Minibinder variants against holo-[acyl-carrier-protein] synthase

The target was holo-[acyl-carrier-protein] synthase from Bacillota.

Target sequence: MMIQTGIDLIEVARIAKSMQKQRFMQHVFSPQEQEMFEKRGKNPQTVAVNFAAKEALSKALGTGIRGFALNEISLLRDEFGKPYFQLSGKILEIVQKNRYKLSVSVTHTKEYASAVVVCYGGIEP

Starting binder sequence: GEAEKKAEQRRQAQNAKDVFDAMKAEGKLTKEEAALMDQIVALMEEGDPANLPEISKLAEQLFDSLEKNHGQQAAALAWTPYLRFMRAYYFFF

Co-folded model of the target and the binder:
């Protein structure tokens, strides 16, 4: 069984500045994430957490993975507010083909957002 | 430290080059888009922070063209390595 981890830390102020650019929002976040952000008042901490989670997942999957868009990784919230991933495109293909399982935890302050992702499981011969 | 930042910047420049080369290899880009990609990567590879405004200007032209000619997802594919490169310079971009 394989276990790989990824962590990312991001300054909320940098995300707040970037989120004023529509192209940043469109290219980095899925339509489902953008809808969630609008419903939650476009809180910069929320956007920063979602960005950190995508980066953390990318790191957990490995540095050799290319040719995907960050908007293929959605971090959504269930009815109890718990974060979970919804994947599409190349990222989904990698996770399904390898039978990976994902666990994510997120946190933020006014100034920083962080995410940790554990990618585990894998195909056995 | 400063050496680790430079190494990360070089890794992200190489990542952008690899992604852009793969996109060019698909054979669907215009000559202008391919030229913009070449210019962006060349500036990234110089490693000079003074290049960042020109990289941004060229990237905006590239993304406009990709969105128009190939759709939003093609632009998002190119945006990802560009964003990671810019983050390597700004730490928090």
């Amino acid at each position: 069984m394989m276990i790989q981890t990824g962590i990312d830390l991001i300054e909320v102020a940098r995300i707040a500045k970037s989120m004023q650019k529509q192209r940043f929002m469109q290219h980095v976040f899925s339509p489902q994430e953008q809808e969630m952000f609008e419903k939650r008042g476009k809180n910069p901490q929320t956007v920063a957490v979602n960005f950190a989670a995508k980066e953390a997942l990318s790191k957990a999957l490995g540095t050799g993975i290319r040719g995907f868009a960050l908007n293929e990784i959605s971090l959504l919230r269930d009815e109890f507010g718990k974060p979970y991933f919804q994947l599409s495109g190349k990222i989904l293909e990698i996770v399904q083909k390898n039978r990976y399982k994902l666990s994510v935890s997120v946190t933020h302050t006014k100034e920083y957002a962080s995410a940790v992702v554990v990618c585990y499981g894998g195909i056995e011969p | 430290g400063e050496a680790e930042k430079k190494a990360e910047q070089r890794r992200q420049a190489q990542n952008a080059k690899d992604v852009f080369d793969a996109m060019k290899a698909e054979g669907k880009l215009t000559k202008e888009e391919a030229a913009l990609m070449d210019q962006i990567v060349a500036l990234m590879e110089e490693g000079d922070p003074a290049n960042l405004p020109e990289i941004s200007k060229l990237a905006e032209q590239l993304f406009d063209s990709l969105e128009k000619n190939h759709g939003q997802q093609a632009a998002a594919l190119a945006w990802t390595p560009y964003l990671r490169f810019m983050r390597a310079y700004y730490f928090f971009f």

Nothing was measured experimentally; all structures and effects on binding are computational predictions.

Trial 1 made the binder substitutions D64E+A76E, which were strongly disfavored by the calculation. In the starting design, D64 on helix 3 formed a salt bridge with target R23, and A76 on helix 4 rested against target H27. The variant could not be placed reliably on the target. Glutamate may have been too large for position 76, but the two effects were not separated. The starting design remained the current lead.

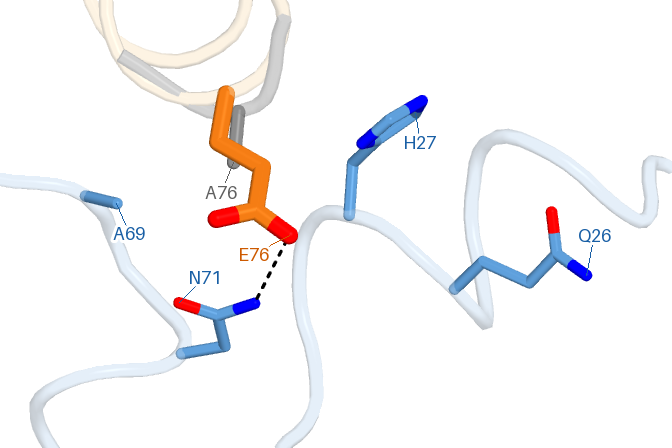
Binder A76E beside target Q26, H27, A69 and N71, with the old side chain gray, the new one orange and target residues blue. Here and below, any dashes link polar atoms that lie close in one sampled model; only those that persist from model to model count as bonds in the text.

In trial 2, Y90G increased predicted affinity. Y90, in the binder's C-terminal loop, had made no consistent target contact, whereas the glycine backbone hydrogen-bonded to target R14. Binder F92 also gained contacts with target I15 and S18, and binder Q72 with target Q26. A smaller, more flexible residue may have let the loop settle closer. Y90G was carried forward.

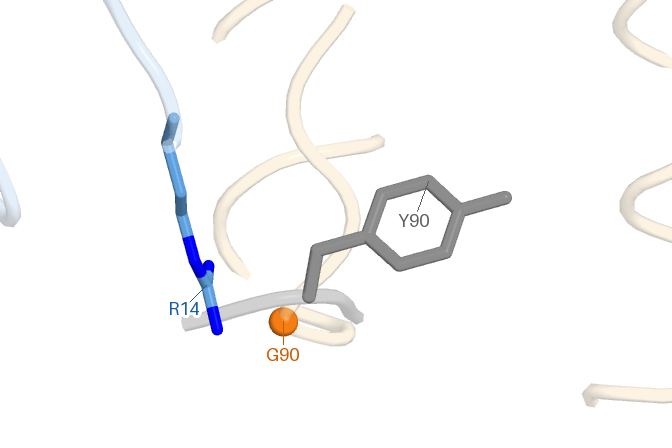
Binder Y90G with target R14.

Trial 3, A75S+W79F, came out far ahead in the prediction. On helix 4, A75 had only grazed target H27; serine, with its added hydroxyl, lay against that histidine and hydrogen-bonded to it. The smaller F79 ring retained tryptophan's contacts with target R23, F24, H27 and V28. Losses elsewhere included the hydrogen bond from binder N15 to target R66. The new serine bond, a better aromatic fit or both could account for the gain. Both substitutions entered the current lead.

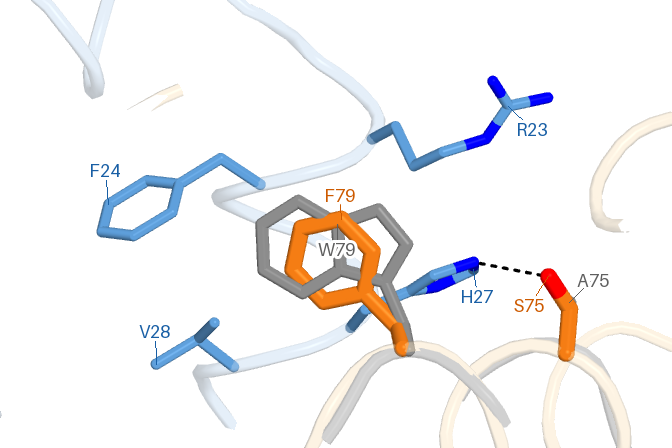
Binder A75S+W79F with target R23, F24, H27 and V28.

Trial 4 combined L77T+G90R, and predicted affinity decreased sharply. L77 on helix 4 had lain against target F68 and A69, while G90 had brushed target R14. No dependable binding arrangement emerged for the variant. Threonine offers less nonpolar surface than leucine, and arginine could be repelled by target R14, so either might have been responsible. Neither was kept.

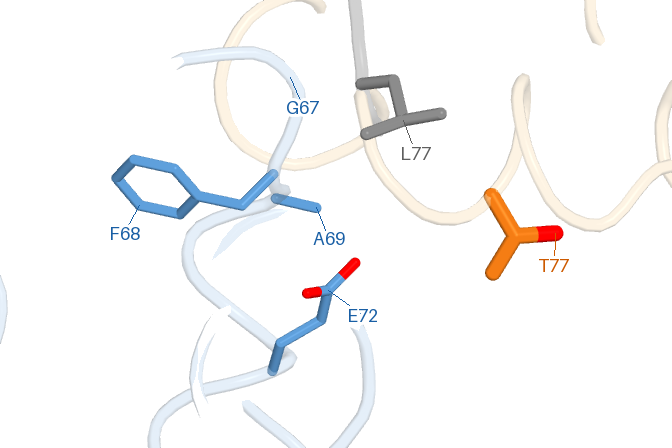
Binder L77T, overlaid on the earlier design's pose, with target G67, F68, A69 and E72.

In trial 5, V19S+Q72M left predicted affinity essentially unchanged. V19 on helix 1 had skimmed target R66 and G67, and serine kept only a faint contact with R66. On helix 4, methionine settled against target H27, which glutamine had scarcely reached. These peripheral changes may have been minor or may have offset each other, and the current lead stood.

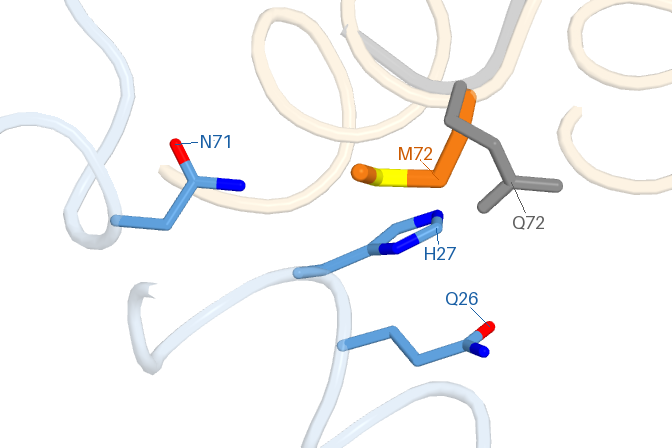
Binder Q72M with target Q26, H27 and N71.

Trial 6 changed the binder's last residue with F93S and finished level in the prediction. F93 had contacted target F24 and made a backbone hydrogen bond to target S18; serine only lightly touched target S18 and K21. The terminal ring therefore appeared dispensable, although the substitution was not adopted.

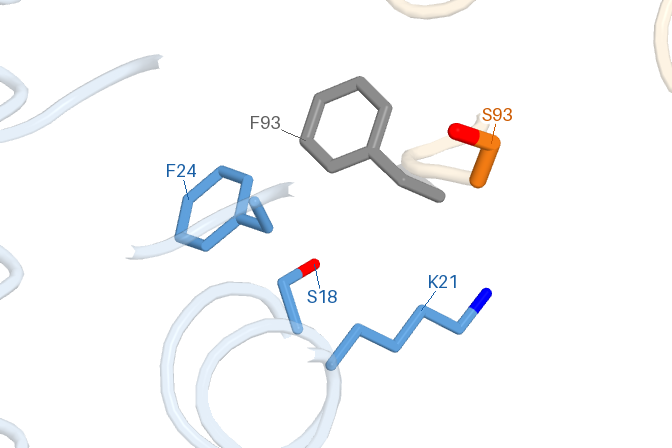
Binder F93S with target S18, K21 and F24.

F92W, in trial 7, was neither favored nor disfavored by the calculation. The loop phenylalanine had sat against target I10, R14 and F51. The larger tryptophan reached target I15 as well, and binder N15 regained its hydrogen bond to target R66. The wider contact brought no clear computed benefit, so F92 stayed.

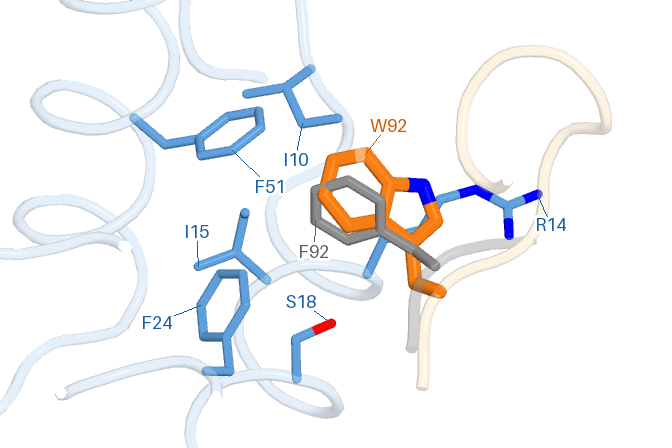
Binder F92W with target I10, R14, I15, S18, F24 and F51.

Trial 8, F92P, was predicted to strengthen binding. Proline gave up the contacts with target I10, R14 and F51 and made no lasting ones of its own. Elsewhere, hydrogen bonds formed from binder N15 to target R66 and from binder T80 to the backbone of target F68. The local contacts did not explain the gain, though proline's restricted backbone may have helped shape the loop. F92P joined the current lead.

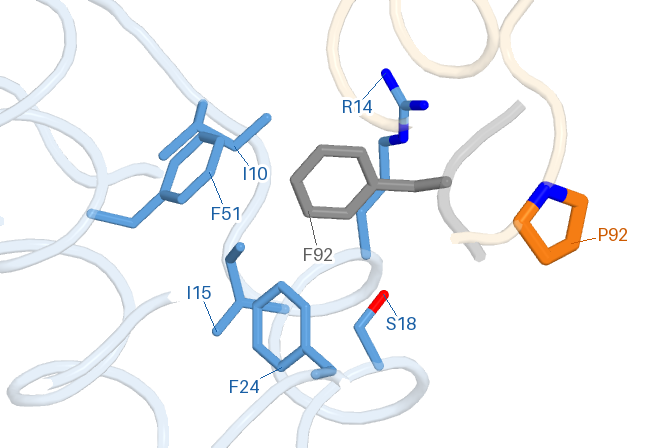
Binder F92P with target I10, R14, I15, S18, F24 and F51.

In trial 9, E60W was inferior by the score. E60 on helix 3 had formed a salt bridge with target R23, whereas tryptophan leaned on target R23 and H27. Binder F63 lost contact with target R23, and binder E67 lost its hydrogen bond and packing with target H27. New contacts from binder T80 and L83 apparently could not repay the missing charge pair and disturbed neighbors. E60 was retained.

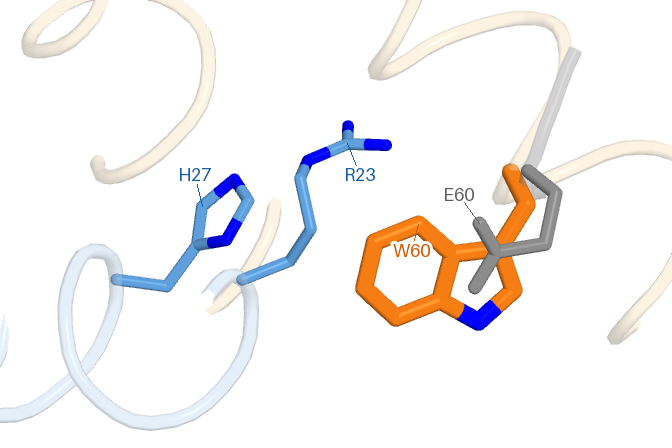
Binder E60W with target R23 and H27.

Trial 10 introduced L77M, with no appreciable change in predicted affinity. Methionine covered target G67 and F68 as leucine had in the current lead, although binder T80 lost its hydrogen bond to the backbone of target L70. Another nonpolar side chain of similar size seemed to serve this target loop equally well. L77 stayed in place.

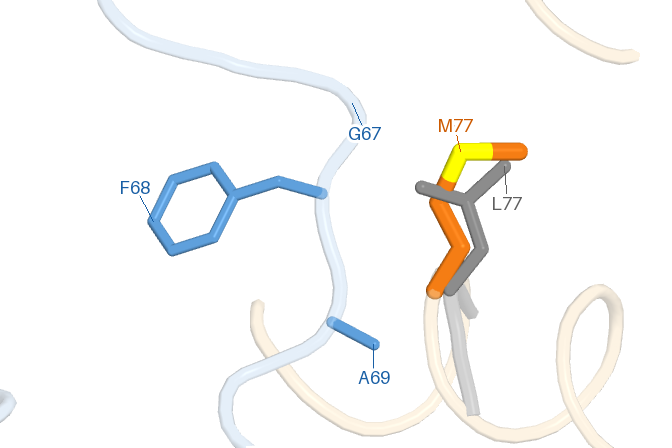
Binder L77M with target G67, F68 and A69.

E60D, in trial 11, was comparable to the current lead by the score. Aspartate preserved the salt bridge with target R23 despite being shorter. Together with E60W, this suggested that negative charge mattered more here than exact reach. The substitution was not carried forward.

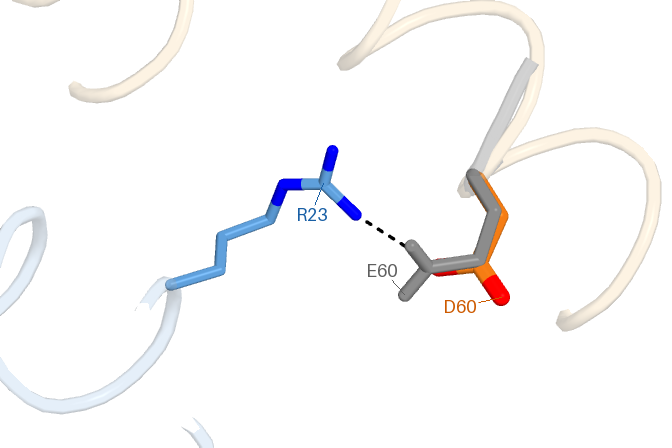
Binder E60D with target R23.

Trial 12 tested F79Y, which came out about even in the prediction. Tyrosine met the same target residues as phenylalanine, R23, F24, H27 and V28, while binder T80 lost its hydrogen bond to the backbone of target F68. The site seemed to accommodate the extra hydroxyl without profiting from it, and F79 was kept.

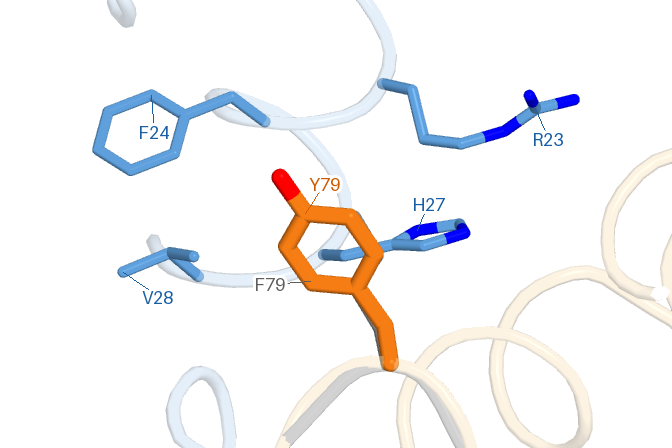
Binder F79Y with target R23, F24, H27 and V28.

In trial 13, G90P was predicted to weaken binding. Like glycine, proline made only glancing contact with target R14, and the backbones of binder M86, R87 and Y89 gained hydrogen bonds to that arginine. Those additions did not explain the decline. Proline may have forced a less suitable loop shape at this position, and G90 remained.

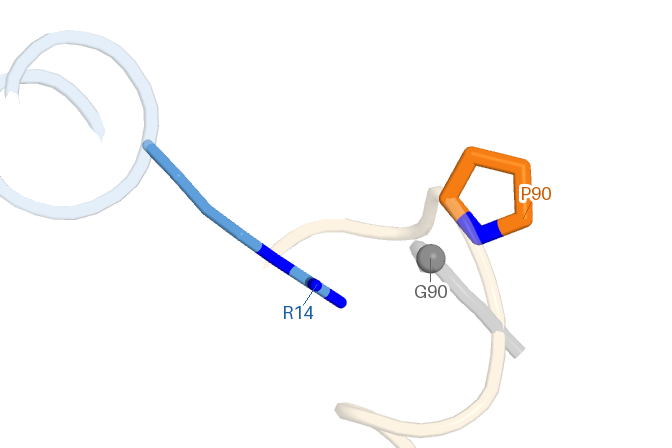
Binder G90P with target R14.

Trial 14, D18Y, made little difference to predicted affinity. On helix 1, the aspartate's salt bridge with target R66 gave way to tyrosine lying against the same residue. Aromatic rings can interact well with arginine, so one kind of contact may have replaced the other. The current lead was unchanged.

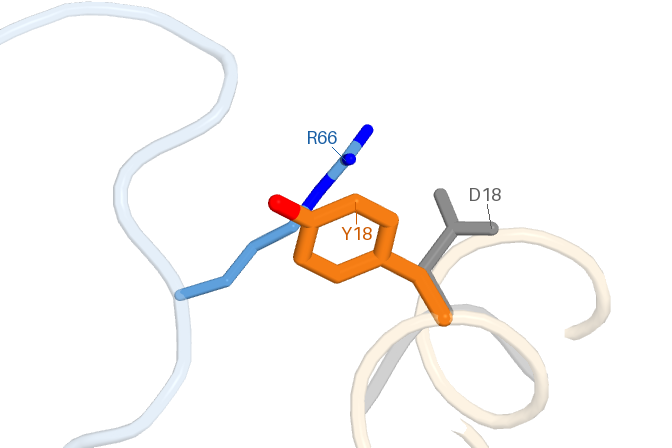
Binder D18Y with target R66.

With A76T, trial 15 came out far behind in the prediction. Threonine kept alanine's contact with target H27, added a hydrogen bond to it and reached target A69. However, binder E67 and S75 no longer nestled against target H27, and binder Q73 lost its hydrogen bond to target N71. The branched side chain, also less suited to a helix, probably crowded a closely fitted region. A76 was retained.

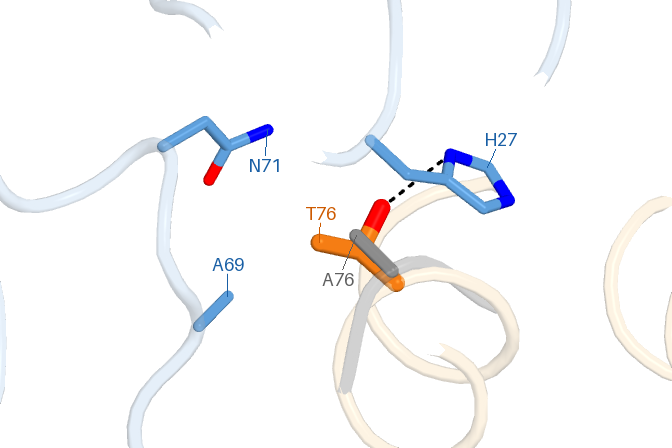
Binder A76T with target H27, A69 and N71.

In trial 16, G90D was on a par with the current lead in the calculation. Aspartate formed a salt bridge with target R14, which glycine had hardly touched. The cost of shedding water or losing loop flexibility may have canceled that attraction. The substitution was not adopted.

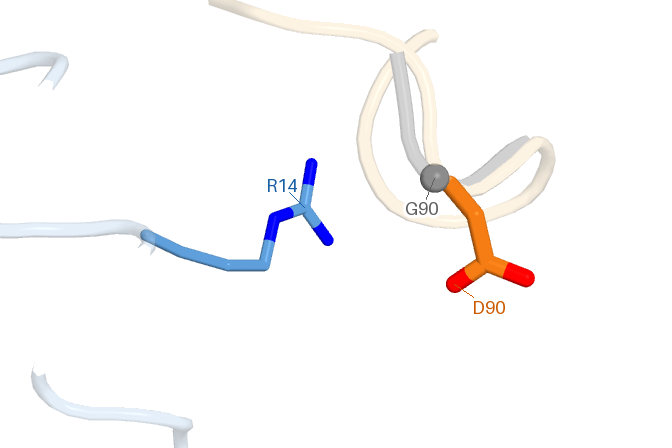
Binder G90D with target R14.

The best design overall was the one from trial 8, carrying A75S+W79F+Y90G+F92P. It was far superior to the starting design by the score.

Final binder sequence: GEAEKKAEQRRQAQNAKDVFDAMKAEGKLTKEEAALMDQIVALMEEGDPANLPEISKLAEQLFDSLEKNHGQQASALAFTPYLRFMRAYGFPF

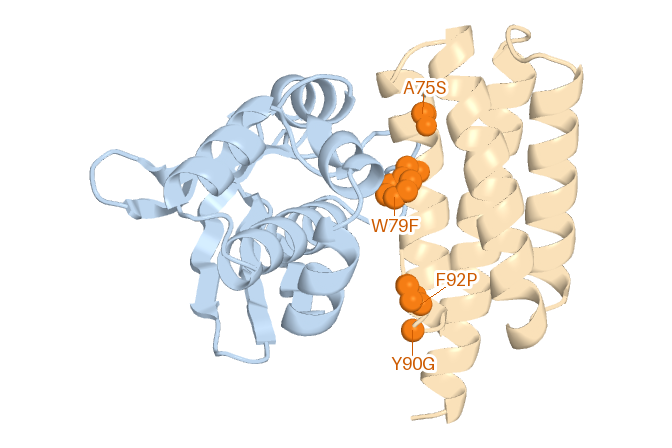
The whole final complex, with the target pale blue, the binder pale orange and the side chains that differ from the start as orange spheres.

The predictions favored an interface carried mainly by binder helix 4. Its nonpolar center placed F79 against target R23, F24, H27 and V28, L83 against target F24 and F51, and L77 against target G67 and F68. Tyrosine served about equally at 79, as did methionine at 77. Beside target H27, the favored binder residues were small: alanine at 76 and a hydrogen-bonding serine at 75, although the serine's gain was seen only together with W79F.

Complementary polar groups surrounded that center. Acidic binder residues at 60, 64 and 67 paired with target R23, and either aspartate or tyrosine at 18 suited target R66. Binder R84 and R87 formed salt bridges with target E55, and R87 also with target D8. Binder Q73 hydrogen-bonded to target N71, and binder T80 to the backbone of target F68 and L70. Binder positions 67, 73, 80, 83, 84 and 87 were never varied, so their roles rested on modelled contacts alone.

In the binder's terminal loop, the calculation favored glycine or aspartate at 90 and proline at 92, with no evident need for a ring at 93. It disfavored threonine at 76, tryptophan in place of the acid at 60, and tyrosine or proline at 90, as well as the pairs D64E+A76E and L77T+G90R. Added contacts did not by themselves raise predicted affinity, and substitutions that disrupted their neighbors' contacts with target H27 lowered it.